Shaping an antibody Fv against a HEAT repeat protein

How does an antibody grip a surface made mostly of small polar side chains? The target, a HEAT repeat domain-containing protein from Enterobacterales, offers threonines, serines, exposed backbone and scattered charges, with few hydrophobic side chains. Each polar group that a binder buries gives up water and needs a well-placed partner in return. All structures and binding outcomes here come from computation, and none has been measured.

Target sequence: MSTTAISRLVDLTRDTNNDVKTAAIYALGESGYKTTATISRLTDLTRDINNDVKIAAIKALGRILRPDTATH

Starting Fv: VH: EVQLVESGAEVKKPGSSVKVSCKASGYTFNEYDMHWVRQAPGQGLEWMGGIITIYGQAYYAQKFQGRVTITADESTSTAYMELSSLRSEDTAVYYCARGDSDTSFNMAVWGQGTTVTVSS VL: QSALTQPASVSGSLGQSVTISCTGTSSFDIGDNLVSWYQQHPGKAPNLMIYEDKRASGVSNRFSGSKSGNTASLTISGLQAEDEADYYCSSATESESAVFGGGTKLTVL

In silico complex, binder last:
Amino acid sequence: MSTTAISRLVDLTRDTNNDVKTAAIYALGESGYKTTATISRLTDLTRDINNDVKIAAIKALGRILRPDTATH
Amino acid sequence: EVQLVESGAEVKKPGSSVKVSCKASGYTFNEYDMHWVRQAPGQGLEWMGGIITIYGQAYYAQKFQGRVTITADESTSTAYMELSSLRSEDTAVYYCARGDSDTSFNMAVWGQGTTVTVSS
Amino acid sequence: QSALTQPASVSGSLGQSVTISCTGTSSFDIGDNLVSWYQQHPGKAPNLMIYEDKRASGVSNRFSGSKSGNTASLTISGLQAEDEADYYCSSATESESAVFGGGTKLTVL
Repeated sequence: MSTTAISRLVDLTRDTNNDVKTAAIYALGESGYKTTATISRLTDLTRDINNDVKIAAIKALGRILRPDTATH
Repeated sequence: EVQLVESGAEVKKPGSSVKVSCKASGYTFNEYDMHWVRQAPGQGLEWMGGIITIYGQAYYAQKFQGRVTITADESTSTAYMELSSLRSEDTAVYYCARGDSDTSFNMAVWGQGTTVTVSS
Repeated sequence: QSALTQPASVSGSLGQSVTISCTGTSSFDIGDNLVSWYQQHPGKAPNLMIYEDKRASGVSNRFSGSKSGNTASLTISGLQAEDEADYYCSSATESESAVFGGGTKLTVL
């Protein structure tokens, strides 16, 4: 995923529409783009009052923090 | 006021190591990546690496992999860059720079630079 | 050699416009990747001017950025003496978190 797309997704996590927020959050988790900015944003979103946003953030945070898988 | 203050200038011999510190103030240290960028005399900017401060994981430009170590200490709001096996072409100004809150790539805040001179 | 190619120098007269290019190589495509522009006066740290097509806080609207294909452009209109500086583009991919162009020296005539 391009860094322009990542920047767009981060912006969309601030959208007022909870369906758009949720989609952006899931996309950030799937991207694996691990920075202080993305981790902090997802961590804050785990405190969202909307349950769908909260659940998305919890799942995305787990995905984004996955350690690299070593090959043998 | 957001500030990055780096340690003082250093004169080093070939084969030694240098460790430059970068003290952050005026913001929450663990909200932003910290980057290290160097500039040899009369040359361009060269990104060396950075650190995901909230996670404690450093990442490096391929050119510097194995010679550079980047660390951070949240309790003192200080990032460090150590470059080993110094040689004359490592003579440069070394900057720390804070990444942005969205993508961590855009560096709006810079330290004043630390001059490292490598000579025999 | 940088993965981003910039002209070594450009010049323009006071009040005119100049454009500084930043082109990826065959091995480094900036098409869908972030591009930022930095200004550096002698003896000073770099200063972020443009990220994507946006101006950094406090940057004059005389500065604008654009990208088309594998080339990003910084345009400076209404050239002033203080615009004389070195200018660097920077880009990033998921595998290489940041890379700088070789820099362009702008001379204001």

Binder residues are marked VH or VL, and numbering is sequential along each chain. Initially, CDR-H2 covers target K34 to T36, CDR-H3 reaches target S7, V10 and R14, and the VL loops surround the target's N-terminus. Each step alters the template, meaning the best design so far.

1. Does shortening an acid in CDR-L3, VL E94→D, matter? Result: predicted binding is about the same, and the template is kept. The glutamate lies against target M1 and hydrogen bonds to its backbone, whereas the aspartate only grazes target H72. The M1 contact therefore seems to contribute little.

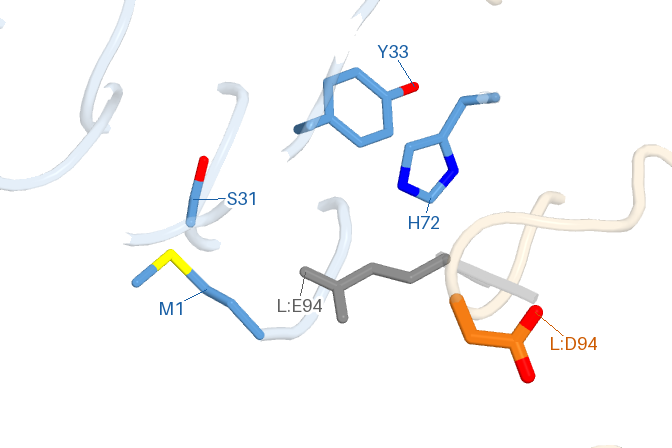
VL E94→D near target M1 and H72, with the old side chain gray, the new one orange and target residues blue. Each close-up shows one of several predicted models, with close polar atoms joined by dashes; the text goes by what most predictions agree on, which may be fewer bonds.

2. What comes of pairing VL A92→V with VL E96→N in CDR-L3? Result: the design is predicted to bind far better and becomes the template. Valine keeps the backbone hydrogen bond to target T3 and adds side-chain packing there. Asparagine bonds to the backbone of target K34, where glutamate has no steady partner. Elsewhere, VH Q57 gains a hydrogen bond to target K34, and VL E94 loses its bond to target M1. Closer packing and a satisfied polar group may both help, but their shares cannot be separated.

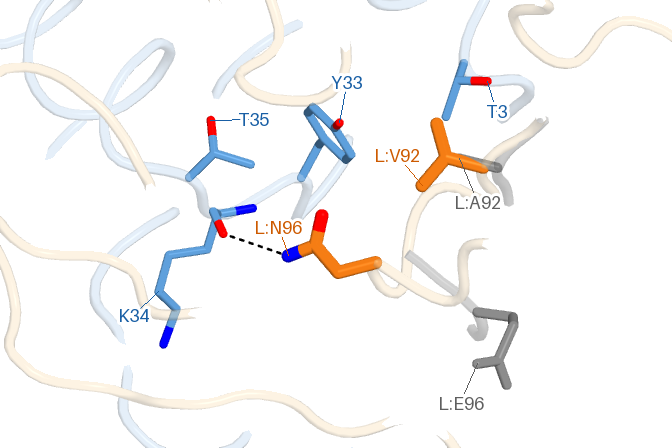
VL A92→V and VL E96→N by target T3 and K34, with the old binder laid onto the new pose.

3. How does VH I52→H fare in CDR-H2? Result: it is computed to be strongly unfavorable. Isoleucine rests against target K34, T35 and T36, while the histidine variant cannot be placed reliably. A flat, polar ring is probably a poor substitute for a branched hydrocarbon against this stretch.

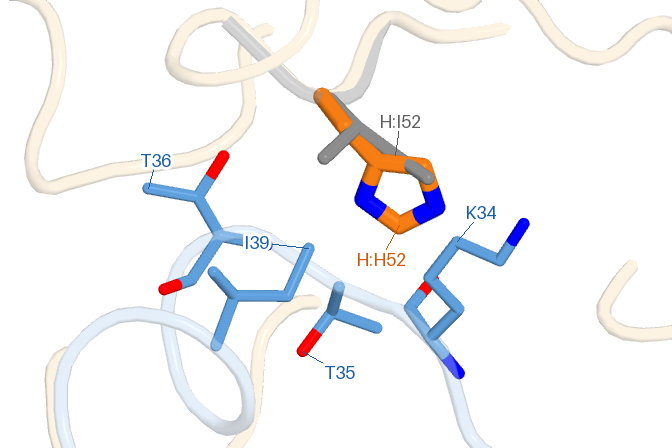
VH I52→H by target K34, T35 and T36, with the variant laid onto the earlier pose.

4. What if CDR-H2 takes VH I52→S and VH Y55→E together? Result: this pair is predicted to bind far worse. In the template, the isoleucine covers target K34 to T36 and the tyrosine meets target K34 and L65. No dependable pose emerges for the variant. Loss of nonpolar surface is a plausible cause, though either replacement could be responsible.

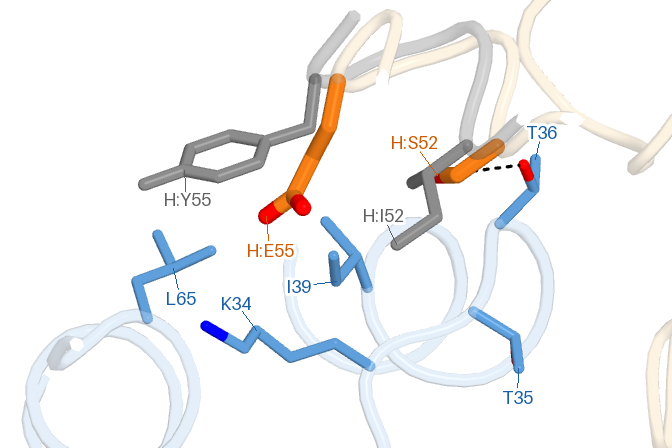
VH I52→S and VH Y55→E with target K34, T36 and L65.

5. What does VH S104→N do in CDR-H3? Result: predicted binding is worse. Serine hydrogen bonds to target T35 and the backbone of target A37. Asparagine touches both residues but makes neither bond, and new contacts between VL N96 and target Y33 apparently do not compensate. The short hydroxyl seems to have the reach this spot needs.

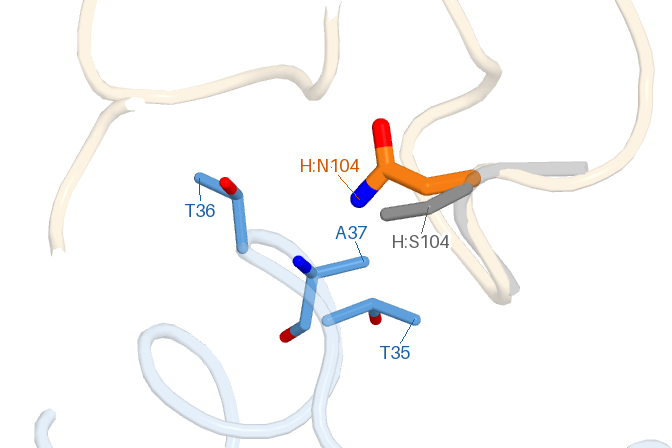
VH S104→N beside target T35, T36 and A37.

6. How does the complex respond to VH Y32→L in CDR-H1? Result: the replacement is computed to be very unfavorable. Tyrosine only brushes target T36, and leucine only brushes T36 and A37, so direct contacts do not explain it. The effect may be indirect: although some bonds form elsewhere, VH Q57, T103 and S104 lose theirs to target K34, Y33 and T35, respectively.

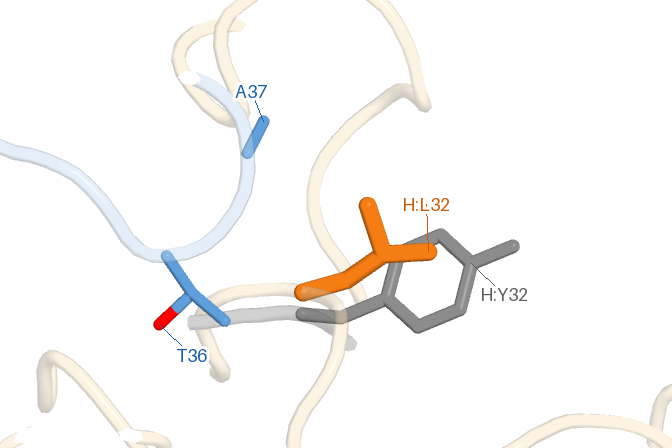
VH Y32→L near target T36 and A37.

7. What happens when VL V92→D brings a charge to CDR-L3? Result: the variant is predicted to bind much worse. Aspartate still touches target T3, with a side-chain hydrogen bond in place of the backbone one. Despite gains elsewhere, CDR-H3 loses packing against target S7 and V10, and VH Q57 releases target K34. Stripping water from a carboxylate may cost more than its bond repays.

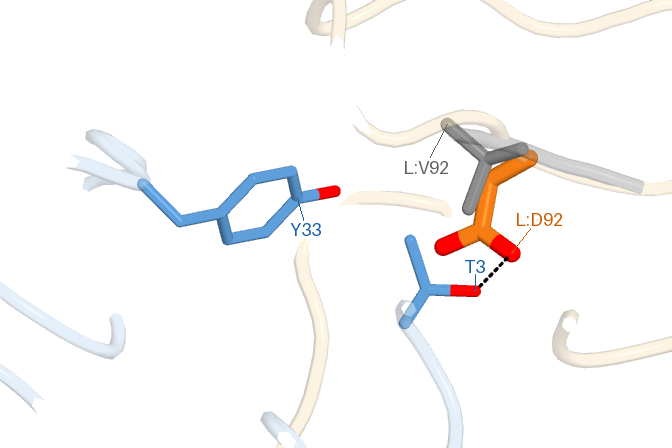
VL V92→D with target T3 and Y33.

8. What follows from replacing two asparagines, VH N30→T and VL N96→D? Result: the combination is computed to be highly unfavorable. In the template, VH N30 skims target T36 and S40, while VL N96 bonds to the backbone of target K34. The variant has no trustworthy pose. Aspartate lacks the amide's hydrogen bond donor, which could matter, but this step does not isolate it.

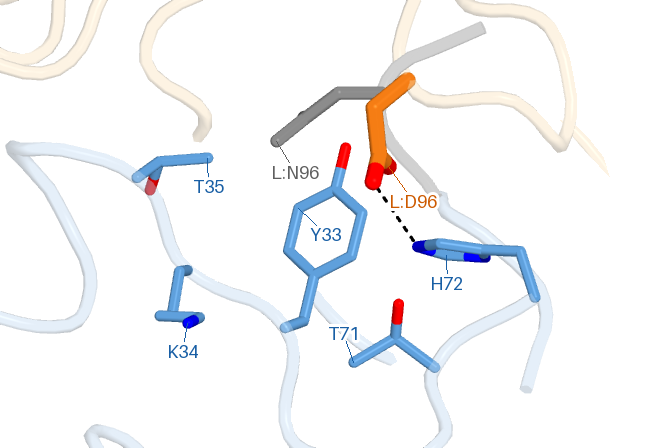
VL N96→D near target Y33, K34 and T35.

9. What is the effect of an aromatic ring at VH Q57→Y? Result: binding is predicted to be far worse. Glutamine hydrogen bonds to target K34, and the tyrosine variant has no clear placement. A rigid ring may be unable to follow the lysine as a flexible amide can.

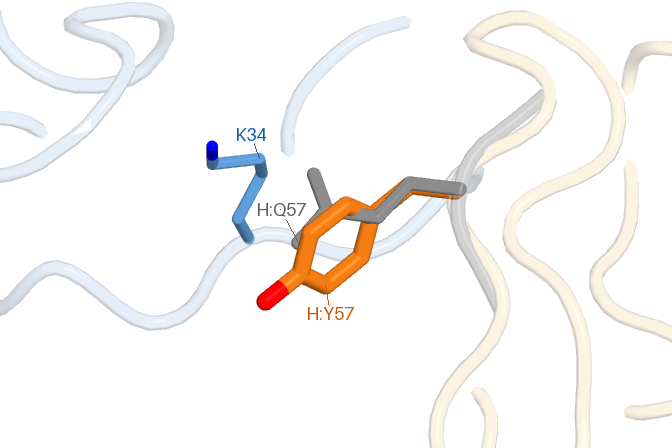
VH Q57→Y by target K34, with the variant laid onto the earlier pose.

10. Does VH Q57→Y behave differently alongside VL E94→W? Result: this design, too, is predicted to bind far worse than the template. There, VH Q57 bonds to target K34, and VL E94 makes only glancing contacts, including target M1 and Y33. The new pose is uncertain. Since the tyrosine alone is very unfavorable, little can be inferred about the tryptophan.

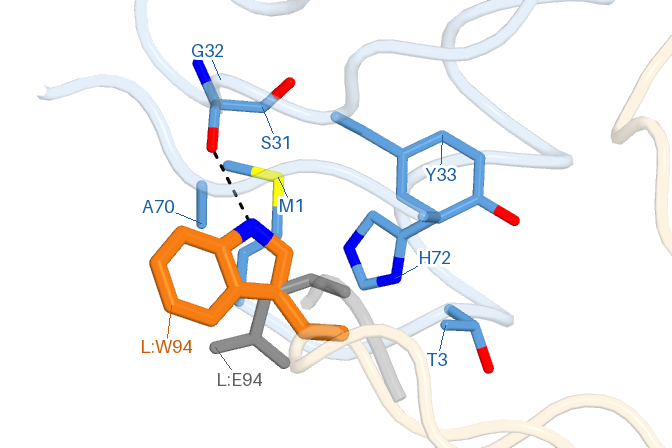
VL E94→W among target M1, T3, G32 and Y33.

11. What does trimming a side chain with VH T53→A do? Result: it is computed to be strongly unfavorable. Threonine hydrogen bonds to target T36 through both backbone and side chain. The alanine variant yields no reliable pose, and the missing hydroxyl is a likely reason.

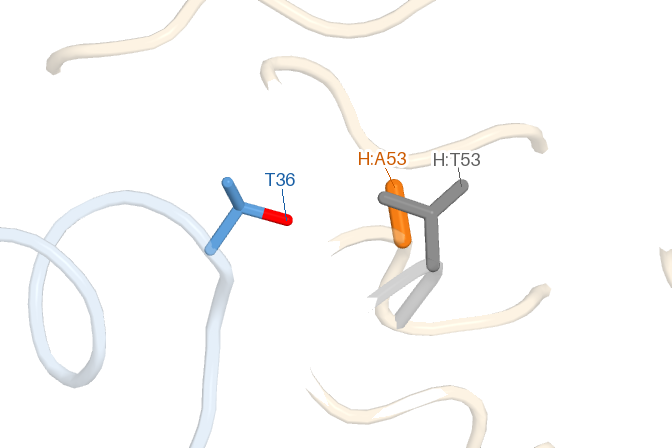
VH T53→A beside target T36.

12. How does an aliphatic side chain compare with a ring in VH Y55→I? Result: the variant is predicted to bind better and is the new template. Tyrosine packs against target K34 and L65, isoleucine against target K34 and I39. A compact hydrophobe may fit more snugly by I39, a reading compatible with the poor showing of the glutamate-containing pair in step 4.

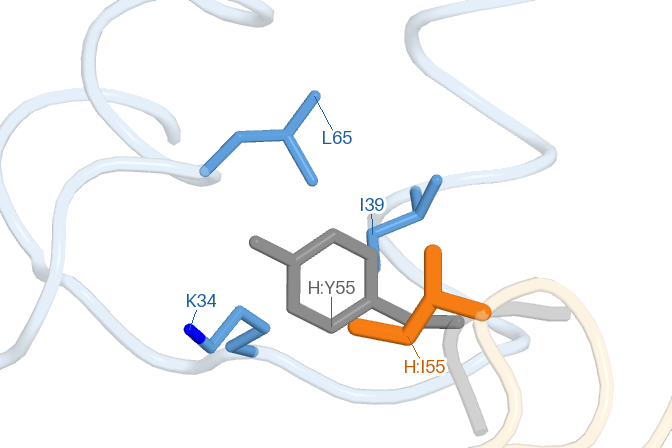
VH Y55→I with target K34, I39 and L65.

13. What about two larger residues, VH I52→W and VH T103→Q? Result: predicted binding is far worse. In the template, the isoleucine sits against target K34 to T36, and the threonine touches target S7 while its backbone bonds to target Y33. The variant cannot be positioned with confidence. Crowding at either site could be the cause.

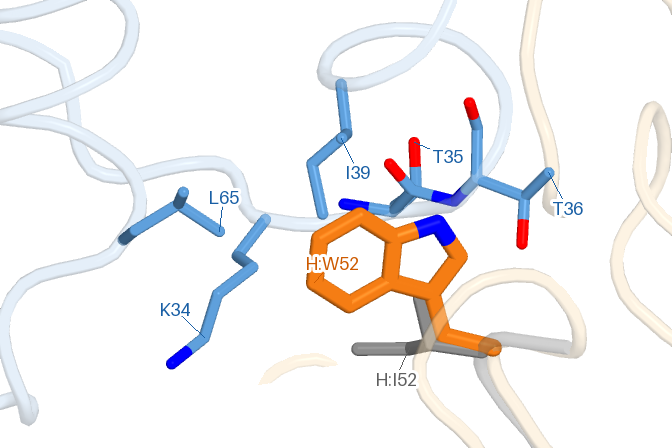
VH I52→W by target K34, T35 and T36, with the variant laid onto the earlier pose.

14. How does exchanging a hydroxyl for an amide, VH T53→N, turn out? Result: the replacement is computed to be very unfavorable. The backbone bond to target T36 survives, but the side-chain bond disappears, as does the bond from VH Q57 to target K34. Together with step 11, this suggests that polarity alone is insufficient and the placement of the hydroxyl matters.

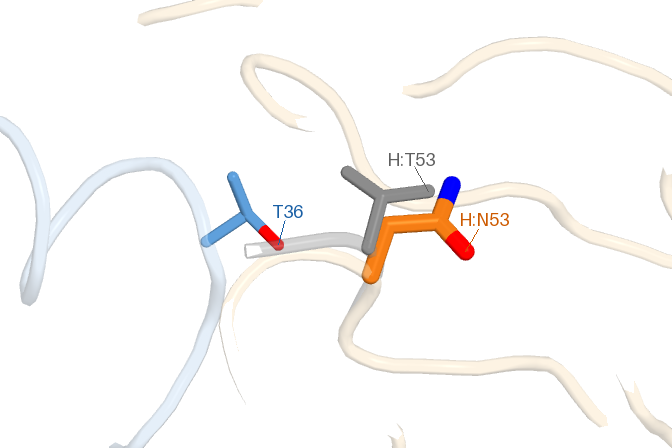
VH T53→N beside target T36.

15. What do VH S101→I and VH D102→Y bring to CDR-H3? Result: together they are predicted to bind much worse. Position 101 makes only faint contacts either way. Tyrosine keeps the packing against target V10 and removes a like charge near target D11, but gives up the salt bridge to target R14. Bonds from VH Q57 to target K34 and VL D32 to target T4 also vanish. These losses may outweigh the relieved repulsion, though neither replacement is tested alone.

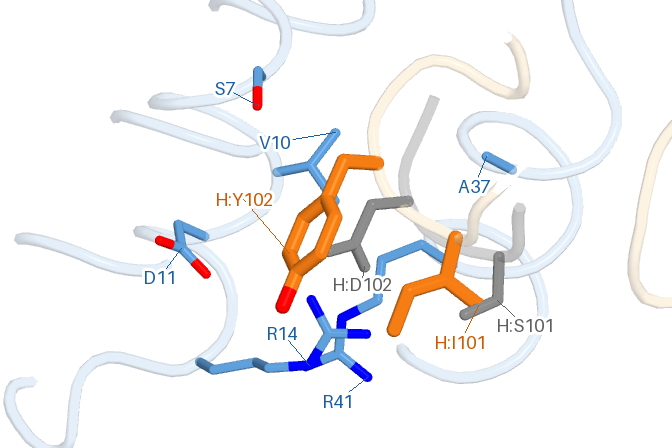
VH S101→I and VH D102→Y with target V10, D11 and R14.

16. What happens in CDR-H1 with VH E31→R and VH Y32→H? Result: the pair is computed to be favorable and is carried forward. Glutamate hardly reaches target T36 and S40, whereas arginine forms a salt bridge with target D44. Histidine, like tyrosine, just grazes target T36. The salt bridge is an appealing explanation, and histidine may preserve a ring's role that leucine cannot, but the two effects are not separated.

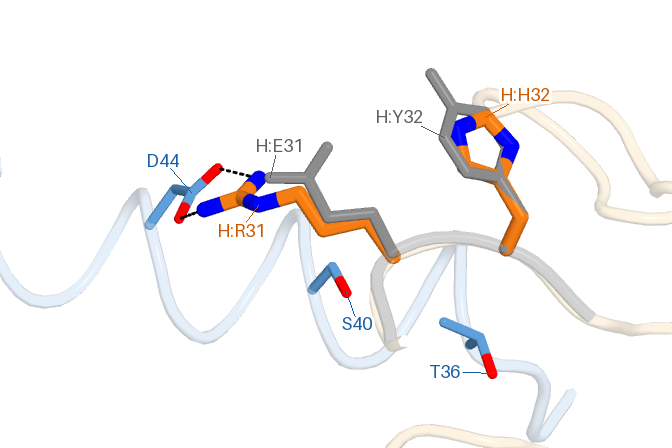
VH E31→R and VH Y32→H near target T36, S40 and D44.

The design from step 16 is the best overall. It carries VH E31→R, Y32→H and Y55→I with VL A92→V and E96→N, has a confidently modelled interface, and is predicted to bind far better than the start.

Final Fv: VH: EVQLVESGAEVKKPGSSVKVSCKASGYTFNRHDMHWVRQAPGQGLEWMGGIITIIGQAYYAQKFQGRVTITADESTSTAYMELSSLRSEDTAVYYCARGDSDTSFNMAVWGQGTTVTVSS VL: QSALTQPASVSGSLGQSVTISCTGTSSFDIGDNLVSWYQQHPGKAPNLMIYEDKRASGVSNRFSGSKSGNTASLTISGLQAEDEADYYCSSVTESNSAVFGGGTKLTVL

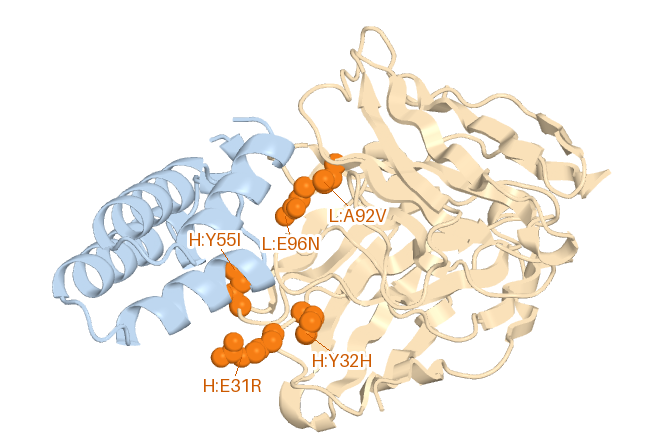
The final complex, with the target pale blue, the binder pale orange and side chains that differ from the start as orange spheres.

What does this target want? Around target K34 to I39, the predictions favor branched hydrophobes at VH 52, 54 and 55, bordered by precise hydrogen bonds: VH D33 and T53 to target T36, VH S104 to target T35 and A37, and the amides of VH Q57 and VL N96 to target K34. At target T3, they favor nonpolar packing and backbone bonds from VL L34 and V92. The preferred design also pairs charges, VH R31 with target D44 and VH D102 with target R14 and R41.

The predictions disfavor histidine at VH 52, tyrosine at VH 57, leucine at VH 32, aspartate at VL 92, and loss of the hydroxyl at VH 53 or 104. With less certainty, because the evidence comes from paired replacements, they also argue against an acid at VL 96 or VH 55, a very small or very large residue at VH 52, and giving up the acid at VH 102.